Designing a Minibinder Against a 2Fe-2S Ferredoxin Domain

A surface that mixes acidic and greasy side chains poses a chemical problem: a binder must cover the nonpolar groups without stranding charges away from water. The site considered here, on a 2Fe-2S ferredoxin-type domain-containing protein from Pseudomonadota, was such a surface. All structures and outcomes below were predicted by computer, and none was measured.

Target sequence: MPRIKFVEHDGTVHEVDVDSGSSLMKAAIDNLVPGIDADCGGECSCATCHVVLTDDWFKRLGSPVDREEEMLDMNPERRDTSRLSCQIRISEELEGIEVLLPEFQF

Starting minibinder, 90 residues: DEEEYRRLLRSFSVRQLRSLLSNLIRQIRRLFRKIERLGGEYDEEIEEAAEEYERALRGGELDYERLKEEAIFLFKAFREYYRIYIALKQ

Co-folded model of the target and the binder:
Amino acid sequence: MPRIKFVEHDGTVHEVDVDSGSSLMKAAIDNLVPGIDADCGGECSCATCHVVLTDDWFKRLGSPVDREEEMLDMNPERRDTSRLSCQIRISEELEGIEVLLPEFQF
Amino acid sequence: DEEEYRRLLRSFSVRQLRSLLSNLIRQIRRLFRKIERLGGEYDEEIEEAAEEYERALRGGELDYERLKEEAIFLFKAFREYYRIYIALKQ
Repeated sequence: MPRIKFVEHDGTVHEVDVDSGSSLMKAAIDNLVPGIDADCGGECSCATCHVVLTDDWFKRLGSPVDREEEMLDMNPERRDTSRLSCQIRISEELEGIEVLLPEFQF
Repeated sequence: DEEEYRRLLRSFSVRQLRSLLSNLIRQIRRLFRKIERLGGEYDEEIEEAAEEYERALRGGELDYERLKEEAIFLFKAFREYYRIYIALKQ
């Protein structure tokens, strides 16, 4: 079970161990991590699952494309390493990933 | 821009638009409170619109086109005031 580190905007850290196969968004919701919502159910239709990755993890996971890119472009908090967490599948390769949560979700 | 956002919203169902609008109302309120705490000002007409939109959402029927228009209005307001908020934080 990879260990995932969610960091809230104020610096509060939530470390969780999760099974492979679920999305990063679902892991946060299931572990009651505040600052990420699942209003769209993982369909990339509301962008309430916005996260910011470290440079290293962003390079490893790749850039957003297609609809994910369009949704992120509309978000004023978008950073160079932004992703939608509903589009990131958890695997053992994510062990130790640090996931930053923005101040607003919209 | 507004045209790109309208295109994106065309793929949303009524249920998804209702959820989006509900979230925009929450986020605009949070943003305005943060601006106020930093000594900034915001257009009270936008806050009044958000209250009206919330009331209409609770009261039941908003058609698809109205949901889109209201979401676009708050989305544009949020983007504009987010820039103001970031400037105030500096």

The binder faced the target with helices 1, 2 and 4 and the loop after helix 1. Each variant was made from the running best, initially the starting design, and compared with it. All swaps were in the binder.

1. After Leu31→Phe in helix 2, the binder was predicted to bind more loosely. Both side chains packed on target Phe104, but with the ring present, binder Gln16, Asn23 and Arg30 each lost a hydrogen bond to the target. The extra bulk may have nudged the helix out of position.

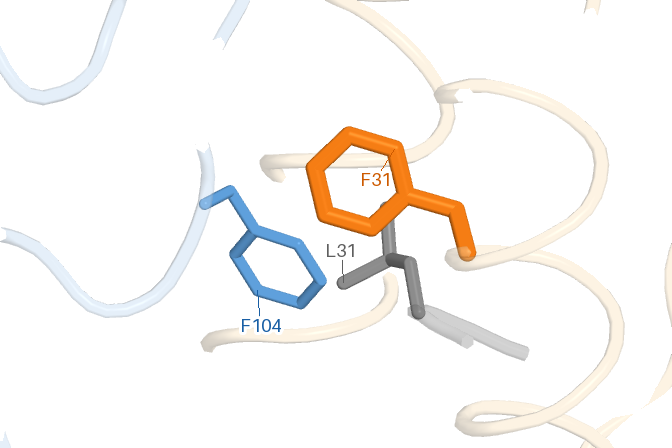
Leu31→Phe beside target Phe104, with the old side chain gray, the new one orange and target residues blue. Here and below, any dashes link polar atoms that lie close in one sampled model; the text goes by what most predictions agree on, which may be fewer bonds.

2. For Leu8→Ser in helix 1, the prediction was worse. Leucine had lain against target Glu70 and Met71, whereas serine reached only Met74, and binder Phe75 lost its packing on target Met74 and Phe106. A small polar side chain was probably poor cover for this methionine-rich patch.

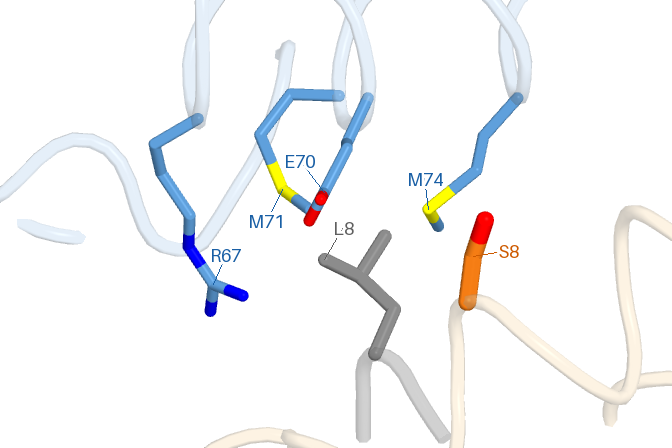
Leu8→Ser with target Arg67, Glu70, Met71 and Met74.

3. Phe12→Asn, in the loop, left predicted affinity about as it was. The ring had rested on target Ser45 and Met71, while the amide hydrogen-bonded to the Ser45 backbone. The polar contact apparently compensated for the lost packing.

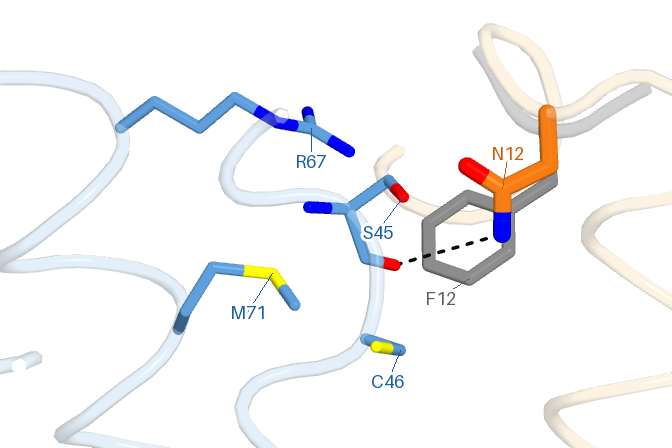
Phe12→Asn with target Ser45, Cys46, Arg67 and Met71.

4. After Tyr82→Phe in helix 4, the binder was expected to bind much as before. Either ring packed on target Pro76, Glu77 and Phe104, suggesting that the hydroxyl contributed little.

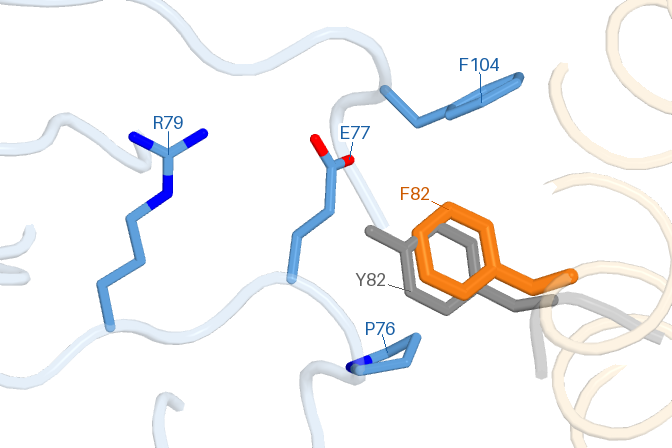
Tyr82→Phe with target Pro76, Glu77, Arg79 and Phe104.

5. For Lys34→Ser in helix 2, the computed verdict was no real difference. Lysine had packed on target Glu103 and Phe104 and formed a salt bridge with Glu103, while serine scarcely reached either. The bridge seemed dispensable, perhaps because water competes well for exposed charges and binder Lys89 also paired with that glutamate.

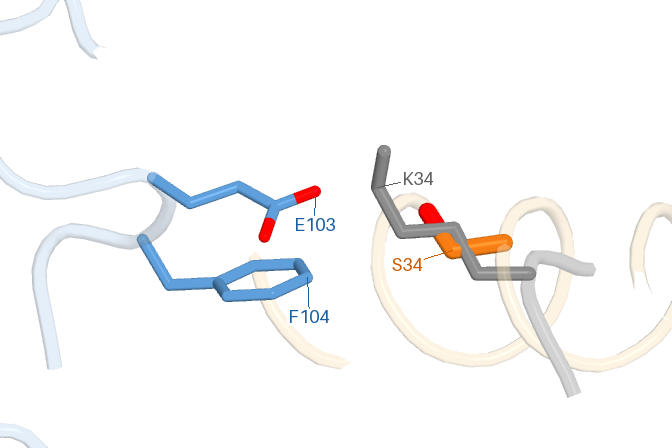
Lys34→Ser with target Glu103 and Phe104.

6. Gln16→Met and Gln27→Phe, both in helix 2, together greatly weakened predicted affinity. Gln16 had hydrogen-bonded to target Glu43 and Ser45, and Gln27 had lain against target Gln105. Both amides gave way to nonpolar groups, but the variant could not be placed reliably on the target, and neither swap could be blamed individually.

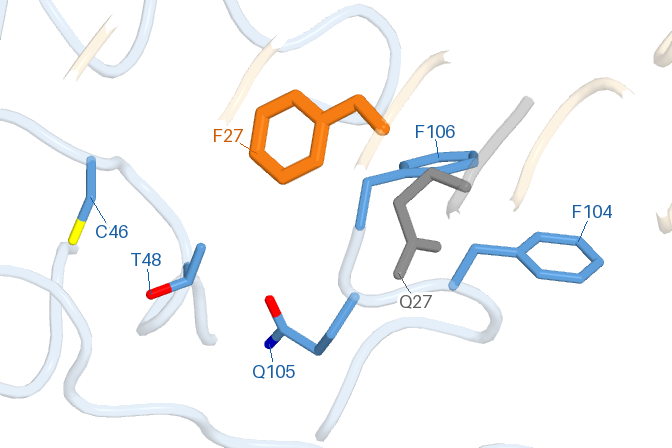
Gln27→Phe with target Cys46, Thr48, Phe104, Gln105 and Phe106.

7. After Leu8→Phe in helix 1 and Ser11→Tyr in the loop, predicted binding was about the same. Phe8 covered target Met71 and Met74 in place of Glu70 and Met71. Tyr11 gave up serine's hydrogen bond to target Arg67 and found no lasting partner. The result fitted a preference for nonpolar bulk at position 8, although opposing effects could have cancelled.

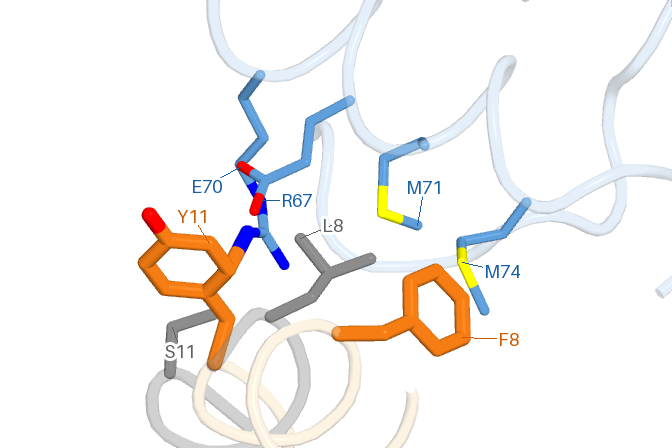
Leu8→Phe and Ser11→Tyr with target Arg67, Glu70, Met71 and Met74.

8. For Phe75→Met in helix 4, the prediction was better. Methionine packed on target Met74 and Phe106, just as the ring had, while binder Leu8 gained contact with target Met74 and binder Ser19 with target Asp39. A flexible chain may have let the surfaces settle together more closely. This variant became the running best, and Met75 was carried forward.

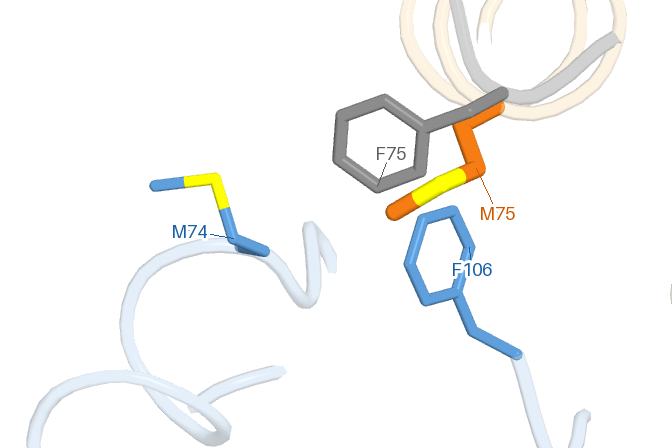
Phe75→Met with target Met74 and Phe106.

9. Arg15→Asn in helix 2 had little effect on predicted affinity. Arginine had only grazed target Asp39, and asparagine made no persistent contact. The opposite charges had apparently been too loosely associated to matter.

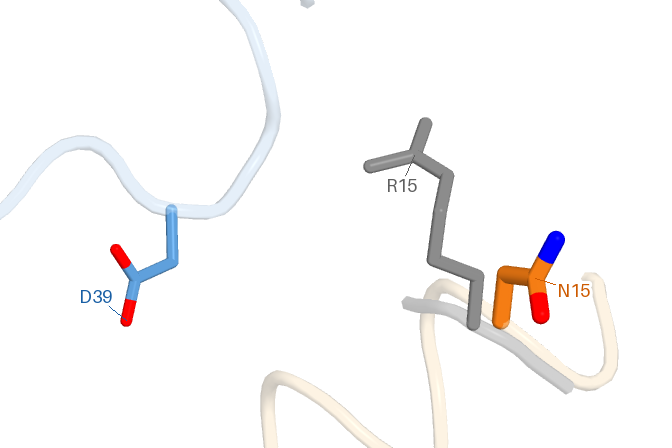
Arg15→Asn with target Asp39.

10. After Ser11→Ala in the loop and Leu31→Tyr in helix 2, the binder was predicted to bind far more loosely. Ser11 had hydrogen-bonded to target Arg67 and Leu31 had packed on target Phe104, but no dependable arrangement emerged for their replacements. Variants 1 and 7 made the ring at position 31 the likelier cause, without proving it.

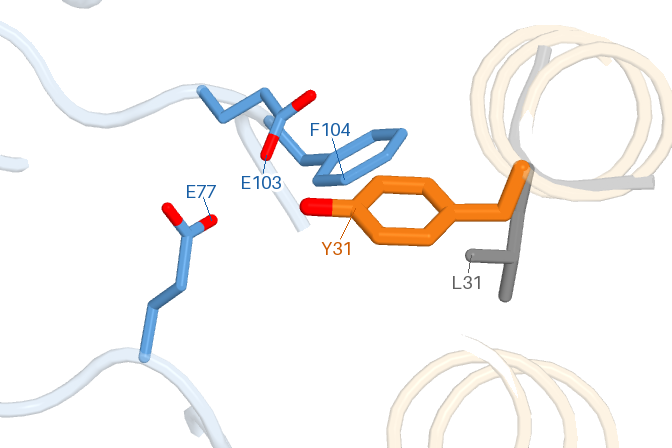
Leu31→Tyr with target Glu77, Glu103 and Phe104, the variant laid onto the earlier design's pose.

11. For Gln16→Glu in helix 2, the computed verdict was little change. Glutamine had hydrogen-bonded to target Glu43 and Ser45; glutamate kept the bond to Ser45 and packed against that residue. A carboxylate can accept a bond from serine but offers no donor to another carboxylate, so the Glu43 link appeared expendable.

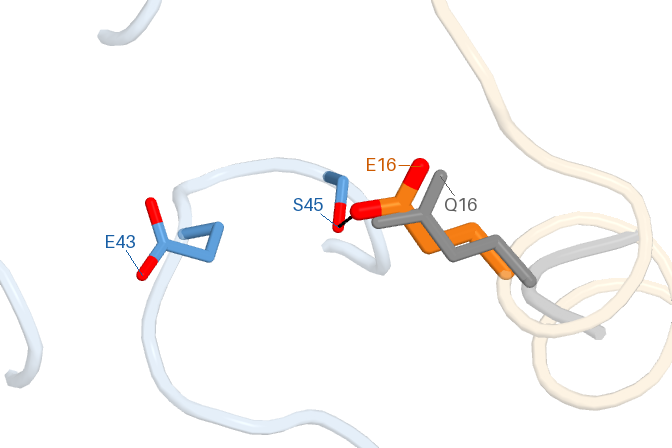
Gln16→Glu with target Glu43 and Ser45.

12. Ser19→His in helix 2 left predicted affinity essentially unchanged. Serine had packed on target Asp39, and histidine added a hydrogen bond to that residue's backbone. The bond may only have repaid the cost of shedding water. The running best kept Ser19.

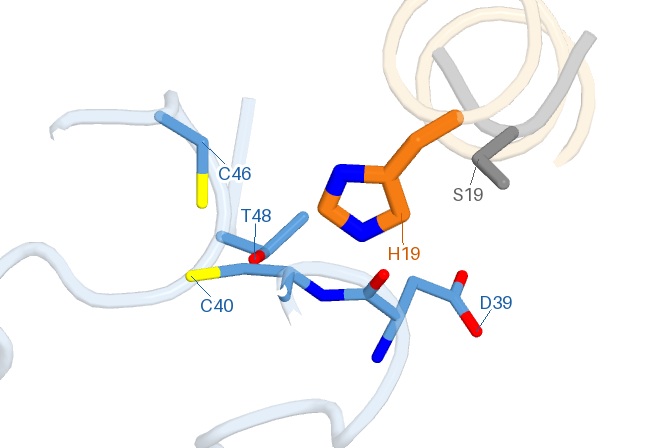
Ser19→His with target Asp39, Cys40, Cys46 and Thr48.

13. After Phe12→Thr in the loop, the binder was expected to bind much more weakly. The ring had covered target Ser45, Cys46 and Met71, whereas threonine merely brushed Met74. Binder Ser11 also lost its bond to target Arg67, and binder Met75 its packing on target Phe106. Unlike asparagine in variant 3, threonine supplied no substitute bond to Ser45, which may explain the difference.

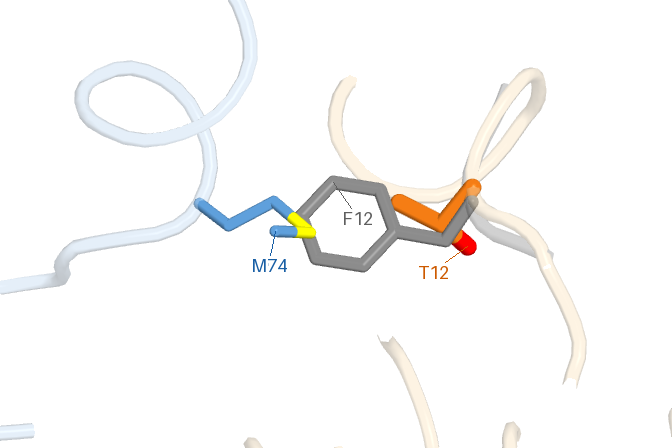
Phe12→Thr with target Met74, the old binder laid onto the new pose.

14. For Gln27→Ser in helix 2 with Tyr82→Val in helix 4, the prediction was far worse. The original side chains had packed on target Gln105 and on target Pro76, Glu77 and Phe104, respectively. Shortening both plausibly removed too much contact surface, but the modelled complex was too uncertain to show this or to separate the swaps.

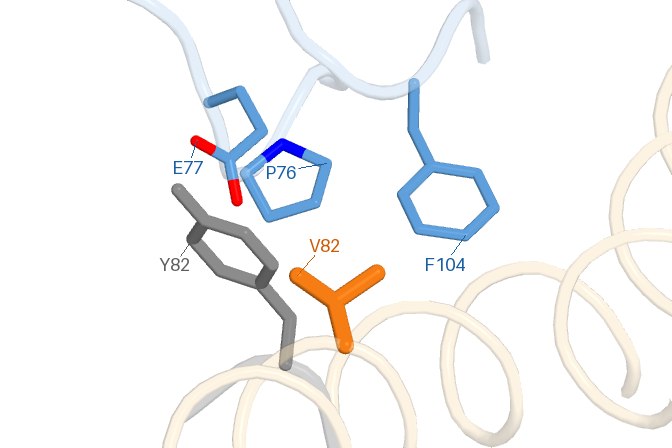
Tyr82→Val with target Pro76, Glu77 and Phe104.

15. Leu31→Asp and Lys34→Arg, both in helix 2, sharply reduced predicted affinity. The old pair had covered target Phe104, with lysine bridging to Glu103; the new pair yielded no trustworthy binding geometry. Arginine preserved the positive charge, so suspicion fell on placing aspartate against an aromatic ring and near a glutamate, though neither swap was tested alone.

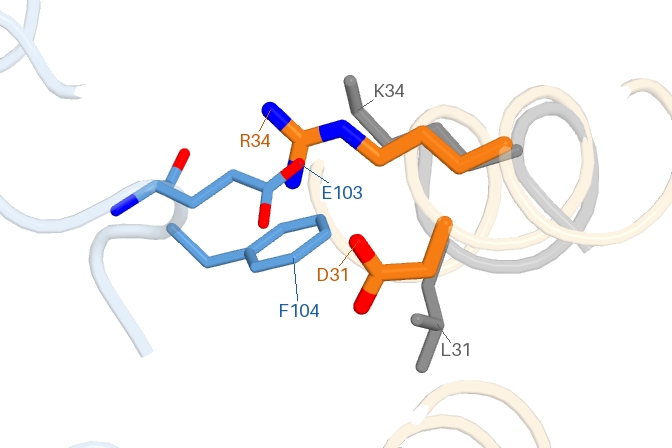
Leu31→Asp and Lys34→Arg with target Glu103 and Phe104, the variant laid onto the earlier design's pose.

16. After Lys34→Phe in helix 2, the binder was predicted to bind more loosely. The ring still packed on target Glu103 and Phe104 but could not form the salt bridge. Since serine had lost that bridge without penalty, the likelier trouble was a bulky nonpolar group shielding the carboxylate from water.

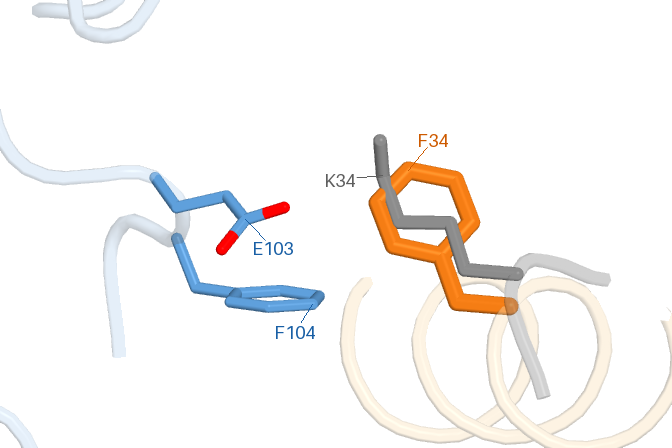
Lys34→Phe with target Glu103 and Phe104.

17. For Asn23→Val in helix 2, the computed verdict was better. Asparagine had hydrogen-bonded to the backbone of target Gln105 and Phe106. Valine instead packed on target Asp37 and Thr48, and binder Gln27 gained contact with target Phe104. A compact nonpolar fit was apparently worth more here than the hydrogen bonds. Val23 joined Met75 in the running best.

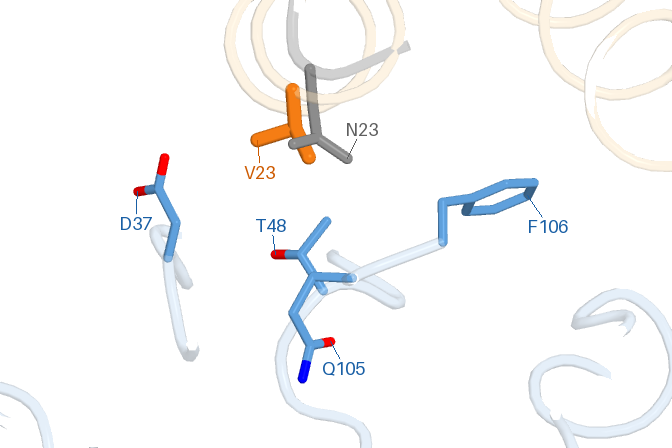
Asn23→Val with target Asp37, Thr48, Gln105 and Phe106.

18. Ser19→His and Leu24→Gly, both in helix 2, together improved predicted affinity. Where serine had only skimmed target Asp39, histidine packed on Ala38 and Asp39 and hydrogen-bonded to Thr48 and the Asp37 backbone. Glycine gave up most of leucine's contact with target Phe106, which binder Gln27 and Leu74 now touched. Histidine had been neutral in variant 12, so its new fit may have depended on room left by Gly24, on Val23, or on both. Both swaps entered the running best.

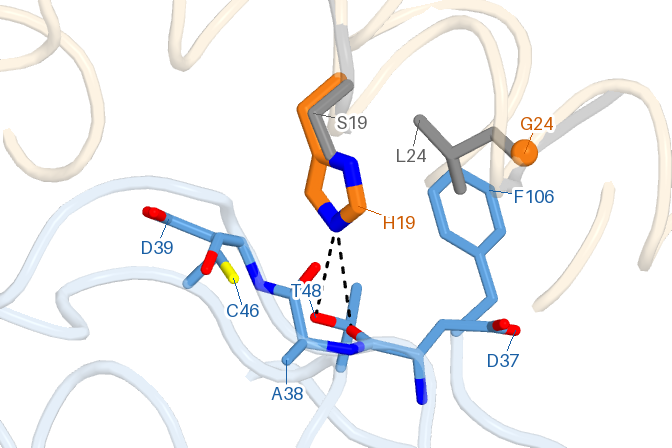
Ser19→His and Leu24→Gly with target Asp37, Ala38, Asp39, Cys46, Thr48 and Phe106.

19. After Tyr85→Arg in helix 4, the binder was expected to bind far more loosely. Tyrosine had hydrogen-bonded to target Glu103 and packed on both Glu103 and Phe104. With arginine, no credible complex was obtained. A complementary charge apparently could not replace the ring and its hydroxyl.

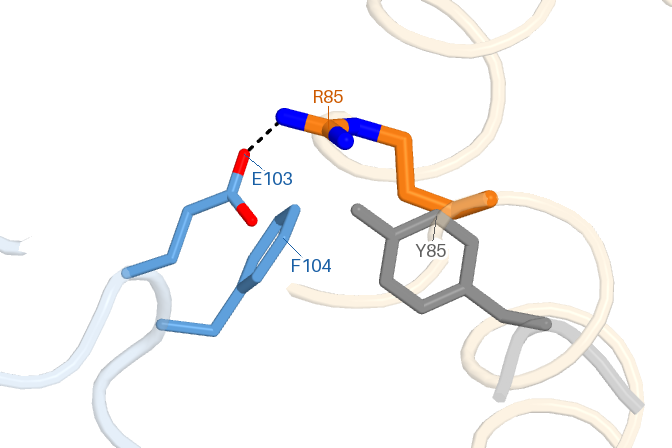
Tyr85→Arg with target Glu103 and Phe104.

The overall best was variant 18, carrying Ser19→His, Asn23→Val, Leu24→Gly and Phe75→Met. It was predicted to bind far better than the starting design, and its interface was modelled with confidence.

Final sequence: DEEEYRRLLRSFSVRQLRHLLSVGIRQIRRLFRKIERLGGEYDEEIEEAAEEYERALRGGELDYERLKEEAIFLMKAFREYYRIYIALKQ

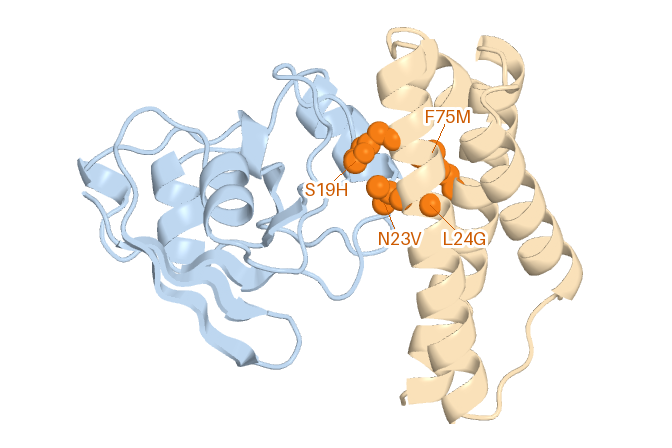
The whole final complex, with the target pale blue, the binder pale orange and side chains that differ from the start as orange spheres.

The predictions favored a binder that enclosed the target's aromatic tail. Around target Phe104, this meant leucine at binder position 31, either ring tested at 82, and tyrosine at 85, which also bonded to target Glu103. Around target Phe106, methionine was preferred to phenylalanine at 75. Binder Gln27 and Phe78 touched both target rings, although neither was varied alone.

Elsewhere, the predictions favored nonpolar bulk at binder position 8 against the target's methionines, a ring or a hydrogen-bonding amide at 12, and a partner for target Ser45 at 16. Near target Asp37 and Thr48, they favored valine at 23, with histidine at 19 accompanied by glycine at 24. Positive charge at 15 and 34 appeared optional. The choices to avoid were serine at 8, threonine at 12, rings at 31 or 34, arginine at 85 and, less certainly, an acid at 31 or the paired swaps at 16 and 27 or at 27 and 82.